# A nanobody against a DUF296 domain-containing protein

The target, a DUF296 domain-containing protein from Bacteroidota: MLSTVGEVKNYVIIFAKGDEAVSGMTEFAQKYNVKSGHYQAIGDALHIELGWFDYKRKEFLVIDVDSSEVTSFTGDLVWYKNKPVAHTHMTTSLRDGSVKGGHLLQLIVGPTLEVFVTVEPTPLYKKLDEEFNAGLIDPDLKK

The starting nanobody, numbered sequentially along the chain: QVQLQESGGGLVQAGGSLRLSCAASGNTSRIRAMGWYRQAPGKEREFVAAILDVLYIVYADSVKGRFTISRDNAKNTVYLQMNSLKPEDTAVYYCASNNPEYWGQGTQVTVSS

Structure prediction before any mutation:
């Protein structure tokens, strides 16, 4: 178990209509040299792509959602192979009140997405964990 | 309008290794996930591994710990590193896209005892 105590920095990112949020988060991390952070957001989307692994069918499904209200948007920023990676899970509400969610691949903003970011004082990195078949944060990894 | 092309198959002794590649060409902008499936003679096609991005990877239990899927972020190319091969791994290996929408032609992997 690893923890750090220290100062954090807070940023607010306002995405405008037509911006793409996943690439926007990684551009932010690169520009401000964010080595670890987490965020949540509220706003609206013109289009969203989500990914899911269907364990019965044994395949990844890509789900497209048109105009919707972003109801949950939570993620982290860490570095993997010398690049920032924004890992977001989200839910979004449709006009009929139904909700879709998953691993975020792309979100086209409209009219706005307001992202509140907390930057952690200690860098964090991911590696592929063969036991769980996932990219996991390794607190002992220095790069 | 997408073509998936596997390569790297062949004949190998049990315990050996092979590396498969799957290159996507054409209108690849909608390919978000890629995966490997295999089919042995007289058997149903079975899932081997799939990757959505570097953060989201799934393996079949039968290959876990022996096979590794990886993806070139800048290219639409996926790889399958197969180690500690067994005769049971003998099959035609196919790569496929998300939902699977597109399939490759397949590449033969034969593992001799």
């Amino acid at each position: 178990m690893l923890s750090t105590v220290g100062e954090v920095k807070n940023y607010v990112i306002i995405f405008a209509k037509g911006d793409e949020a996943v690439s926007g988060m990684t551009e932010f991390a690169q520009k401000y040299n964010v080595k670890s952070g987490h965020y949540q957001a509220i706003g609206d989307a013109l289009h969203i792509e989500l990914g899911w692994f269907d364990y019965k069918r044994k395949e990844f499904l890509v789900i497209d959602v048109d105009s919707s209200e972003v109801t949950s948007f939570t993620g982290d920023l860490v570095w993997y192979k010398n690049k920032p990676v924004a890992h977001t899970h989200m839910t979004t509400s449709l006009r009929d009140g139904s909700v879709k969610g998953g691993h975020l691949l792309q979100l086209i903003v409209g009219p706005t997405l307001e992202v509140f970011v907390t930057v952690e004082p200690t860098p964090l990195y991911k590696k592929l964990d063969e036991e769980f078949n996932a990219g996991l944060i390794d607190p002992d990894l220095k790069k | 309008q997408v073509q998936l092309q596997e390569s790297g198959g062949g004949l190998v002794q049990a315990g050996g290794s092979l590396r498969l590649s799957c290159a996507a060409s054409g209108n690849t902008s909608r390919i978000r996930a890629m995966g490997w499936y295999r089919q042995a003679p007289g058997k149903e096609r079975e899932f081997v591994a799939a990757i959505l991005d570097v953060l989201y990877i799934v393996y079949a239990d039968s290959v876990k710990g022996r096979f590794t899927i990886s993806r070139d972020n800048a290219k639409n190319t996926v790889y399958l590193q197969m180690n500690s091969l067994k005769p049971e791994d003998t099959a035609v290996y196919y790569c496929a896209s998300n939902n699977p929408e597109y399939w490759g032609q397949g590449t033969q992997v034969t593992v001799s005892s």

All structures and effects described here are computed predictions, untested by experiment.

## 1. Positions 56, 58 and 98

The first mutant changes tyrosine 56 to histidine and valine 58 to leucine in CDR2, and asparagine 98 to methionine in CDR3. Tyr56 hydrogen-bonds to the target's Phe53 backbone and lies against its Phe53, Phe60 and His103. Val58 also meets the target's Phe53, and Asn98 its Val62.

One would expect this mutant to bind far more weakly than the starting design, which remains the incumbent. No reliable complex emerges, though histidine's shorter reach may leave the aromatic patch poorly covered.

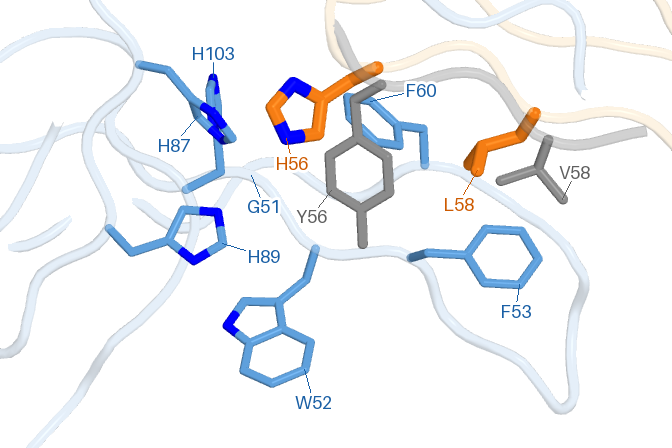
Tyrosine 56 to histidine and valine 58 to leucine near target Phe53, Phe60 and His103, with old side chains gray, new ones orange and target residues blue. Only one of the repeated predictions is pictured each time, with dashes for its possible hydrogen bonds; the text counts only contacts that most of the models share.

## 2. Positions 51, 57 and 99

Isoleucine 51 goes to proline, isoleucine 57 to alanine and asparagine 99 to leucine. The isoleucines only graze the target's Phe60 and Asn133, respectively, while Asn99 hydrogen-bonds to its backbone at Phe60 and Val62.

The predicted verdict is a severely impaired binder. Its placement is uncertain, but leucine has no polar side chain to offer, and proline could distort the start of CDR2.

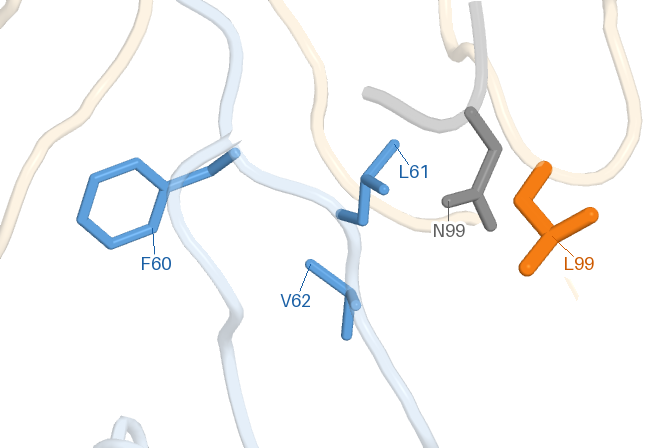
Asparagine 99 to leucine, with target Phe60, Leu61 and Val62.

## 3. Positions 28, 58 and 100

The swaps are threonine 28 to valine, valine 58 to glycine and proline 100 to arginine. Thr28, in CDR1, makes no lasting contact; Val58 rests on the target's Phe53 and Pro100 on its Glu59.

Predicted affinity decreases relative to the incumbent, and the binding geometry is unresolved. Glycine may strip nonpolar cover from the target's Phe53, a loss that placing arginine near an acid might not offset.

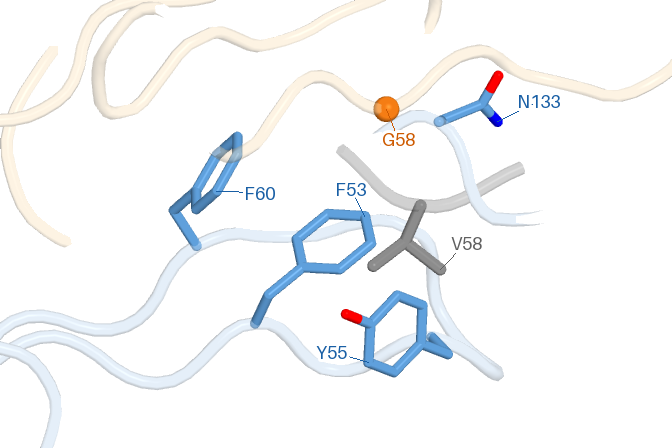
Valine 58 to glycine, with target Phe53, Tyr55 and Phe60.

## 4. Positions 56, 57 and 98

This mutant takes tyrosine 56 to arginine, isoleucine 57 to threonine and asparagine 98 to aspartate. The original residues meet the target's aromatic patch, the edge of its Asn133 and its Val62, respectively.

In the model, it underperforms the incumbent by a wide margin. There is no trustworthy structure to inspect, but a flexible, charged arginine seems a poor substitute for the ring at 56.

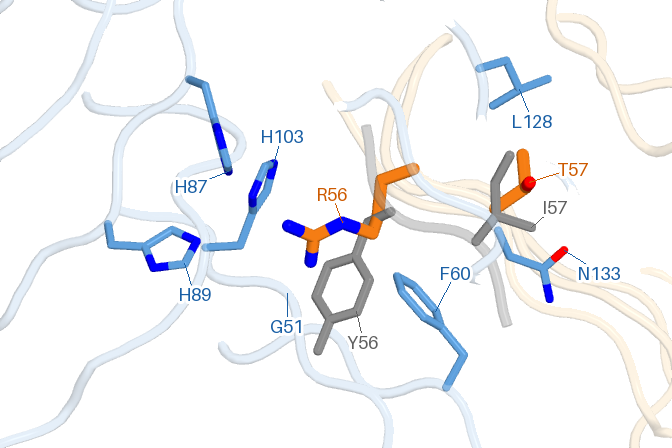
Tyrosine 56 to arginine and isoleucine 57 to threonine, with target Phe60, His103 and Asn133.

## 5. Positions 55, 98 and 100

Leucine 55 becomes phenylalanine, asparagine 98 aspartate and proline 100 leucine. Leu55 sits among the target's Val85, His87, His103 and Lys126; the CDR3 pair touch its Val62 and Glu59.

As for these swaps, the binder is predicted to end up binding better, and the mutant becomes the incumbent. Phe55 leaves the histidines, keeps the target's Val85 and Lys126, and reaches its Tyr80, Leu128 and Gly135, making a backbone hydrogen bond with the last. Asp98 and Leu100 keep their predecessors' partners, while Asn99 slips off the target's Leu61. The larger ring plausibly fills this mostly nonpolar site better, though its contribution is not isolated.

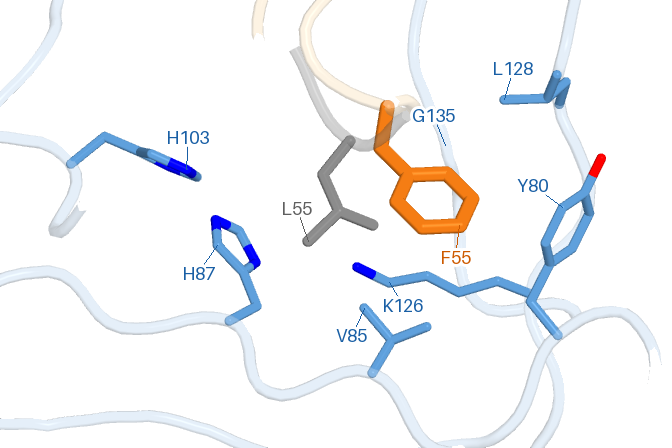
Leucine 55 to phenylalanine, with target Tyr80, Val85, Lys126 and Leu128.

## 6. Positions 56, 57 and 99

Tyrosine 56 changes to phenylalanine, isoleucine 57 to methionine and asparagine 99 to aspartate. Tyr56 covers the target's Phe53, Phe60 and His103, Ile57 touches its Asn133, and Asn99 bonds to its backbone.

Much weaker binding than the incumbent's is expected, with no dependable docking. Keeping a ring at 56 does not suffice here; the missing hydroxyl could matter, as could aspartate's inability to donate a side-chain hydrogen bond.

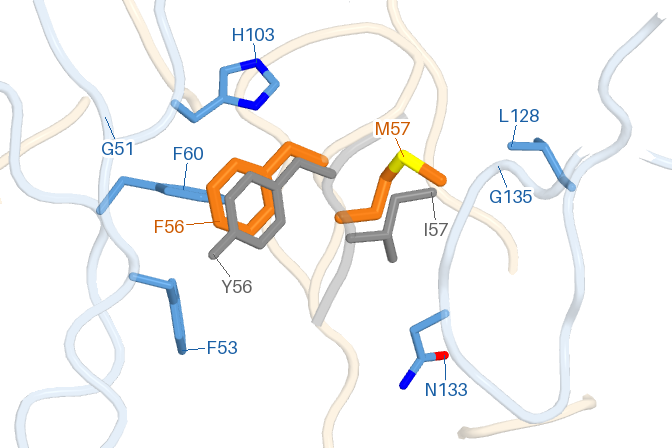
Tyrosine 56 to phenylalanine and isoleucine 57 to methionine, with target Phe53, His103 and Asn133.

## 7. Positions 55, 98 and 99

The swaps are phenylalanine 55 to alanine, aspartate 98 to glycine and asparagine 99 to histidine. Phe55 occupies the site around the target's Val85, while Asp98 and Asn99 line its strand from Phe60 to Val62.

The computed verdict is an impaired binder. Ala55 retains only the target's Tyr80 and the bond to its Gly135, and Gly98 hardly makes contact. His99 touches the target's Leu61 but loses the backbone bonds, and the binder's Arg32 loses its salt bridge to target Glu49. These polar losses may explain the decline.

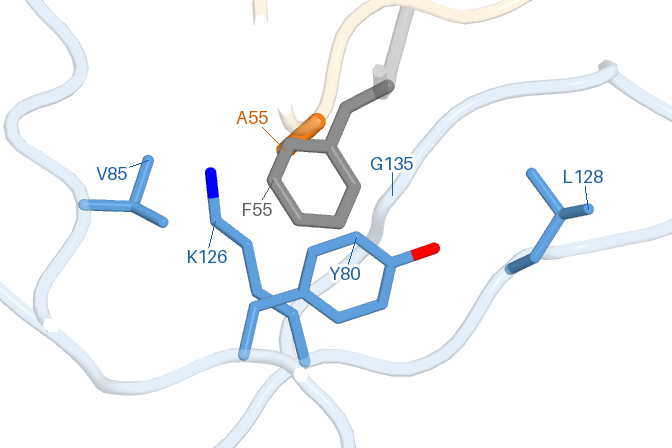
Phenylalanine 55 to alanine, with target Tyr80, Val85 and Gly135.

## 8. Positions 51, 55 and 57

Isoleucine 51 goes to phenylalanine, phenylalanine 55 to alanine and isoleucine 57 to leucine. Ile51 skims the target's Phe60, Phe55 fills the site by its Val85, and Ile57 meets its Asn133.

Modelled affinity is roughly maintained, and the incumbent stays. Phe51 finds no stable partner, Ala55 touches only the target's His87, and Leu57 brushes its Asn133. New contacts, including a hydrogen bond from the binder's Arg32 to target Gln106, may compensate. The ring at 55 thus appears dispensable, which points toward CDR3 as the previous mutant's problem.

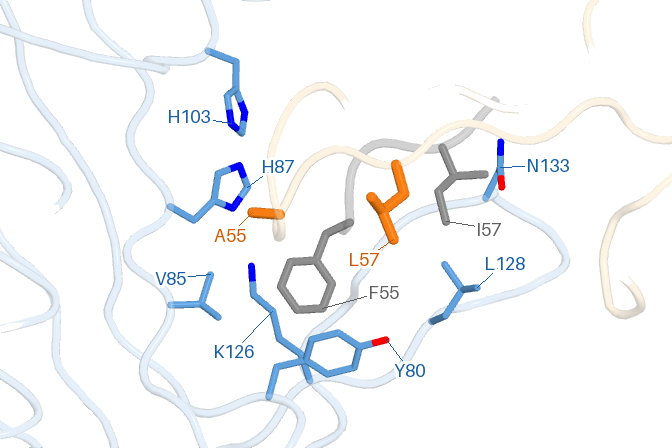
Phenylalanine 55 to alanine and isoleucine 57 to leucine, with target Val85, His87 and Asn133.

## 9. Positions 52, 57 and 58

Within CDR2, leucine 52 becomes tryptophan, isoleucine 57 histidine and valine 58 methionine. Leu52 contacts the target's Gly51, Phe60, His103 and Leu105, Ile57 its Asn133, and Val58 its Phe53 and Tyr55.

This mutant is predicted to underperform the incumbent. All three positions keep their partners; the tryptophan adds the target's own Trp52, and Met58 adds its Phe60. The binder's Tyr56 loses that phenylalanine, hinting at crowding, but the contacts offer no clear explanation.

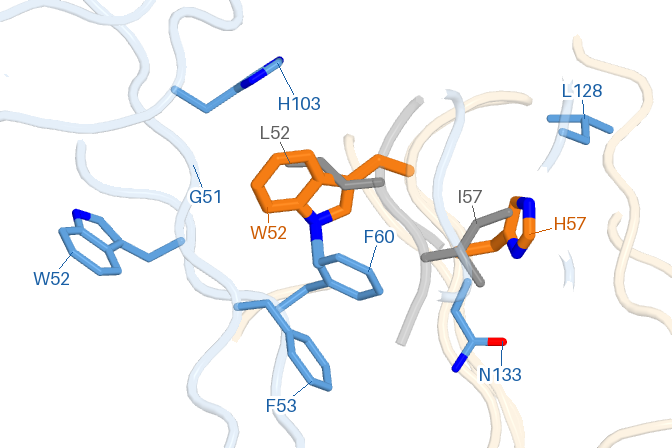
Leucine 52 to tryptophan and isoleucine 57 to histidine, with target Trp52, Phe60 and Asn133.

## 10. Positions 33, 52 and 56

Alanine 33 changes to methionine, leucine 52 to tryptophan and tyrosine 56 to valine. All three original residues touch the target's Phe60.

The binder ends up far worse in predicted binding, without a credible bound arrangement. Methionine may overfill the space beside the target's Phe60, while valine gives up the reach of Tyr56.

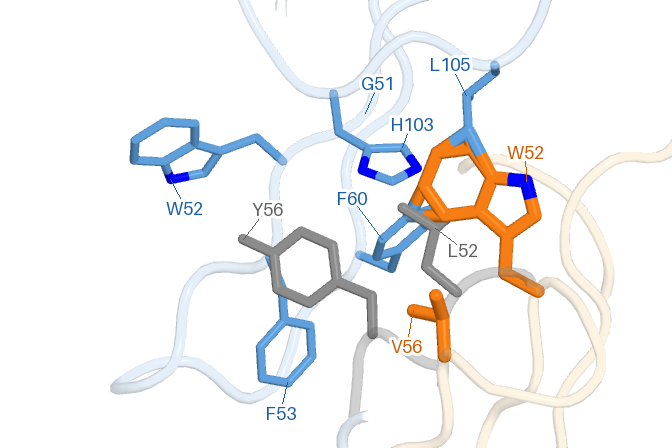
Leucine 52 to tryptophan and tyrosine 56 to valine, with target Phe53, Phe60 and His103.

## 11. Positions 32, 52 and 96

This mutant takes arginine 32 to lysine, leucine 52 to tryptophan and alanine 96 to valine. Arg32 forms a salt bridge with the target's Glu49 and touches its Val62 and Leu105. Leu52 adjoins its Phe60, and Ala96 has no persistent partner.

One would expect tighter binding, and the mutant becomes the incumbent. Lys32 preserves the salt bridge. The binder's Trp52 spreads across the target's Gly51, Trp52, Phe53, Phe60 and Leu105 and hydrogen-bonds to its Leu61 backbone. Val96 and framework Tyr37 also close on that Phe60, although Phe55 loses its bond to target Gly135. Fuller burial of the target's Phe60 may be the gain; given mutants 9 and 10, tryptophan's value seems to depend on its companions.

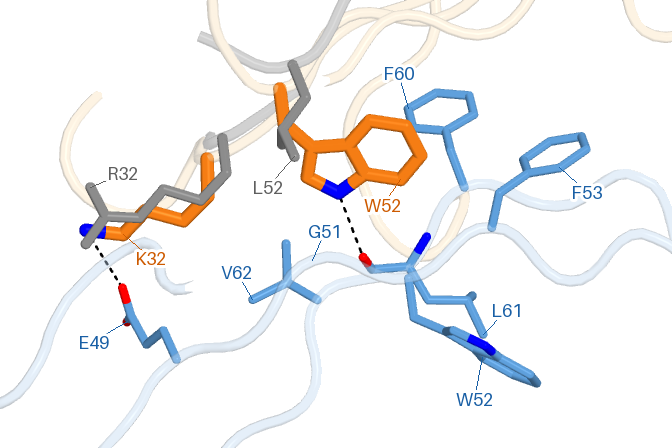
Leucine 52 to tryptophan and arginine 32 to lysine, with target Glu49, Phe60 and Leu61.

## 12. Positions 34, 56 and 59

The swaps are methionine 34 to histidine, tyrosine 56 to asparagine and tyrosine 59 to histidine. Met34 grazes the target's Phe60, and Tyr59 rests on its Asn133. Tyr56 now touches the target's Gly51, Trp52 and His103 and bonds to its Phe53 backbone.

The modelled verdict is a weaker binder than the incumbent. Both histidines keep the old contacts, but Asn56 holds only the target's His103. A new hydrogen bond there apparently cannot replace the ring's broader coverage.

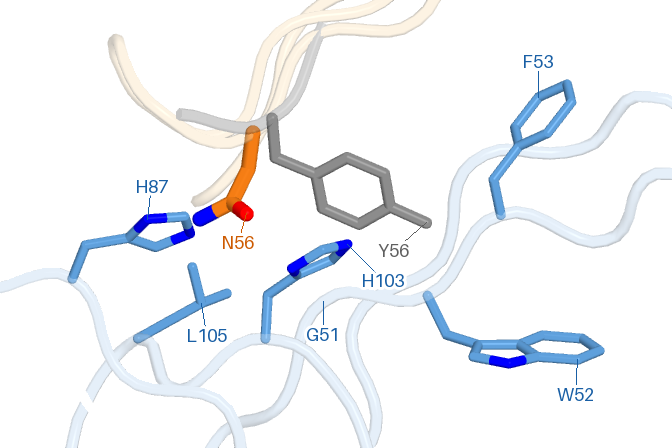
Tyrosine 56 to asparagine, with target Gly51, Phe53 and His103.

## 13. Positions 50, 53 and 59

Alanine 50 goes to lysine, aspartate 53 to phenylalanine and tyrosine 59 to methionine. Ala50 lies against the target's Phe60, Asp53 hydrogen-bonds to its His103, and Tyr59 touches its Asn133.

Computed affinity decreases sharply, and no convincing complex forms. Lysine probably forces bulk and charge into a tight nonpolar spot, and phenylalanine cannot reproduce aspartate's hydrogen bond.

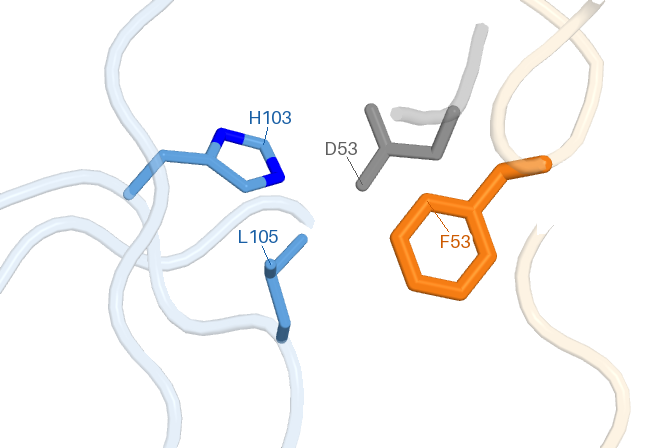
Aspartate 53 to phenylalanine, with target His103 and Leu105.

## 14. Positions 56, 58 and 59

Tyrosine 56 becomes serine, valine 58 isoleucine and tyrosine 59 histidine. Tyr56 spans the target's Gly51, Trp52, Phe53 and His103, Val58 meets its Phe53, and Tyr59 its Asn133.

Predicted binding falls short of the incumbent's. Ile58 adds the target's Tyr55 and His59 keeps its Asn133, but Ser56 reaches only its His103. As with asparagine, a short side chain at 56 is the likely weakness, though both mutants also carry His59.

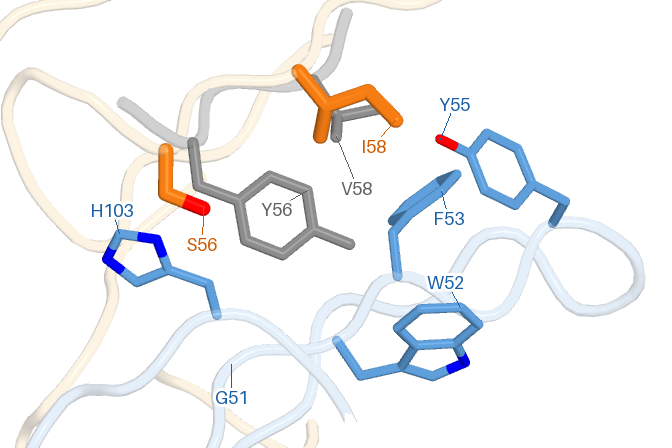
Tyrosine 56 to serine and valine 58 to isoleucine, with target Phe53, Tyr55 and His103.

## 15. Positions 52, 99 and 100

Tryptophan 52 changes to alanine, asparagine 99 to tyrosine and leucine 100 to tyrosine. All three engage the target's strand from Glu59 to Val62, the first two through hydrogen bonds to its backbone.

With these swaps, the binder is expected to bind much worse, and its position cannot be assigned with confidence. Alanine presumably leaves a cavity, while the bulky tyrosines may disrupt CDR3's pairing with the strand.

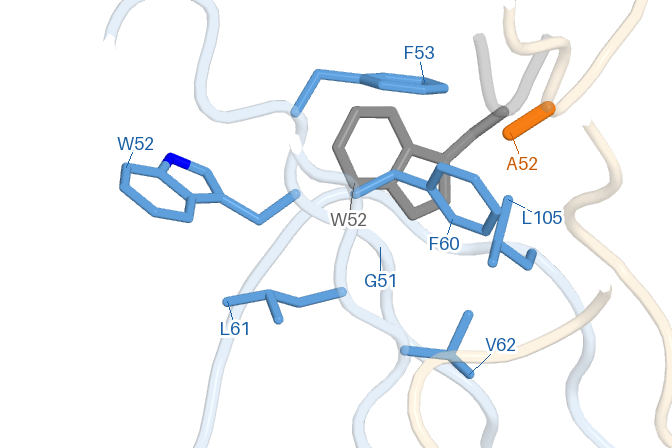
Tryptophan 52 to alanine, with target Phe53, Phe60 and Leu61.

## 16. Positions 54, 57 and 59

Valine 54 goes to proline, isoleucine 57 to threonine and tyrosine 59 to glycine. Val54 leans on the target's Tyr80; Ile57 skims its Asn133, and Tyr59 presses against that same residue.

One would expect tighter binding than the incumbent's, and this mutant takes its place. Thr57 hydrogen-bonds to the target's Asn133 backbone, while Pro54 and Gly59 make only glancing contact. Phe55 regains the target's Leu128, and Tyr56 now bonds to its Gly51 backbone instead of Phe53. The threonine hydroxyl and a proline-stiffened loop may both help, although Thr57 did not rescue mutant 4.

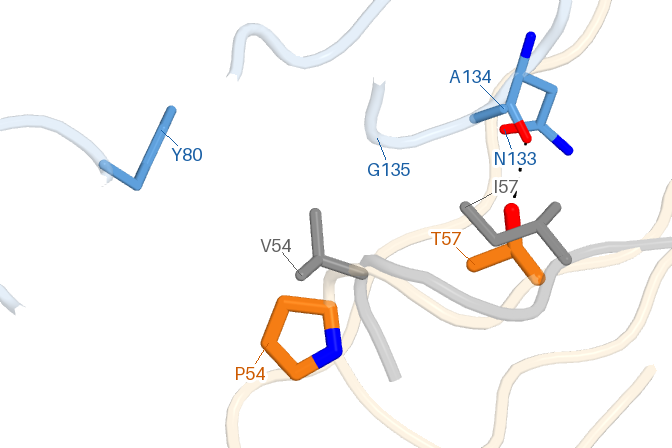
Valine 54 to proline and isoleucine 57 to threonine, with target Tyr80 and Asn133.

## What the target wants

The best design combines the swaps of mutants 5, 11 and 16. It is predicted to bind far better than the start, with moderate confidence in the modelled interface.

Its sequence: QVQLQESGGGLVQAGGSLRLSCAASGNTSRIKAMGWYRQAPGKEREFVAAIWDPFYTVGADSVKGRFTISRDNAKNTVYLQMNSLKPEDTAVYYCVSDNLEYWGQGTQVTVSS

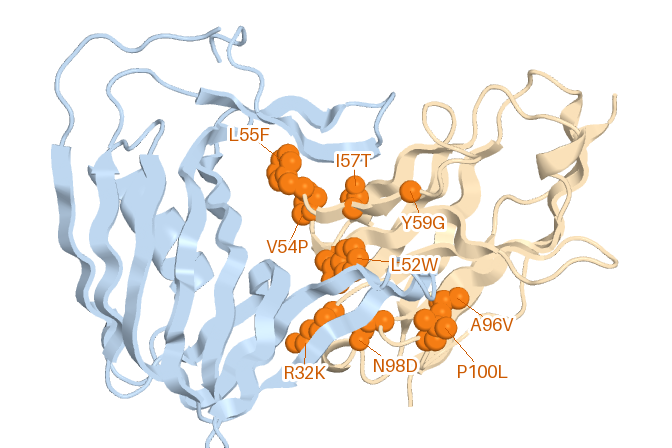
The final complex, with the target pale blue, the binder pale orange and side chains that differ from the start as orange spheres.

The predictions favor enclosing the target's Phe60 with small Ala33 and Ala50, framework Tyr37, and Trp52 accompanied by Val96 and Lys32. Phe47 and Val58 supply nonpolar cover for the target's Phe53. The favored polar anchors are a positive charge at 32 for the target's Glu49, Asp53 for its His103, Thr57 for its Asn133 backbone, and Asn99 alongside its Phe60 to Val62 strand. Phenylalanine suits position 55 but appears optional.

The predictions argue most consistently against replacing Tyr56 or Asn99, since every mutant that does so fares worse. Long side chains at 33 or 50, a nonpolar residue at 53 and alanine at 52 also look best avoided. Because swaps always come in groups, each of these preferences remains an inference.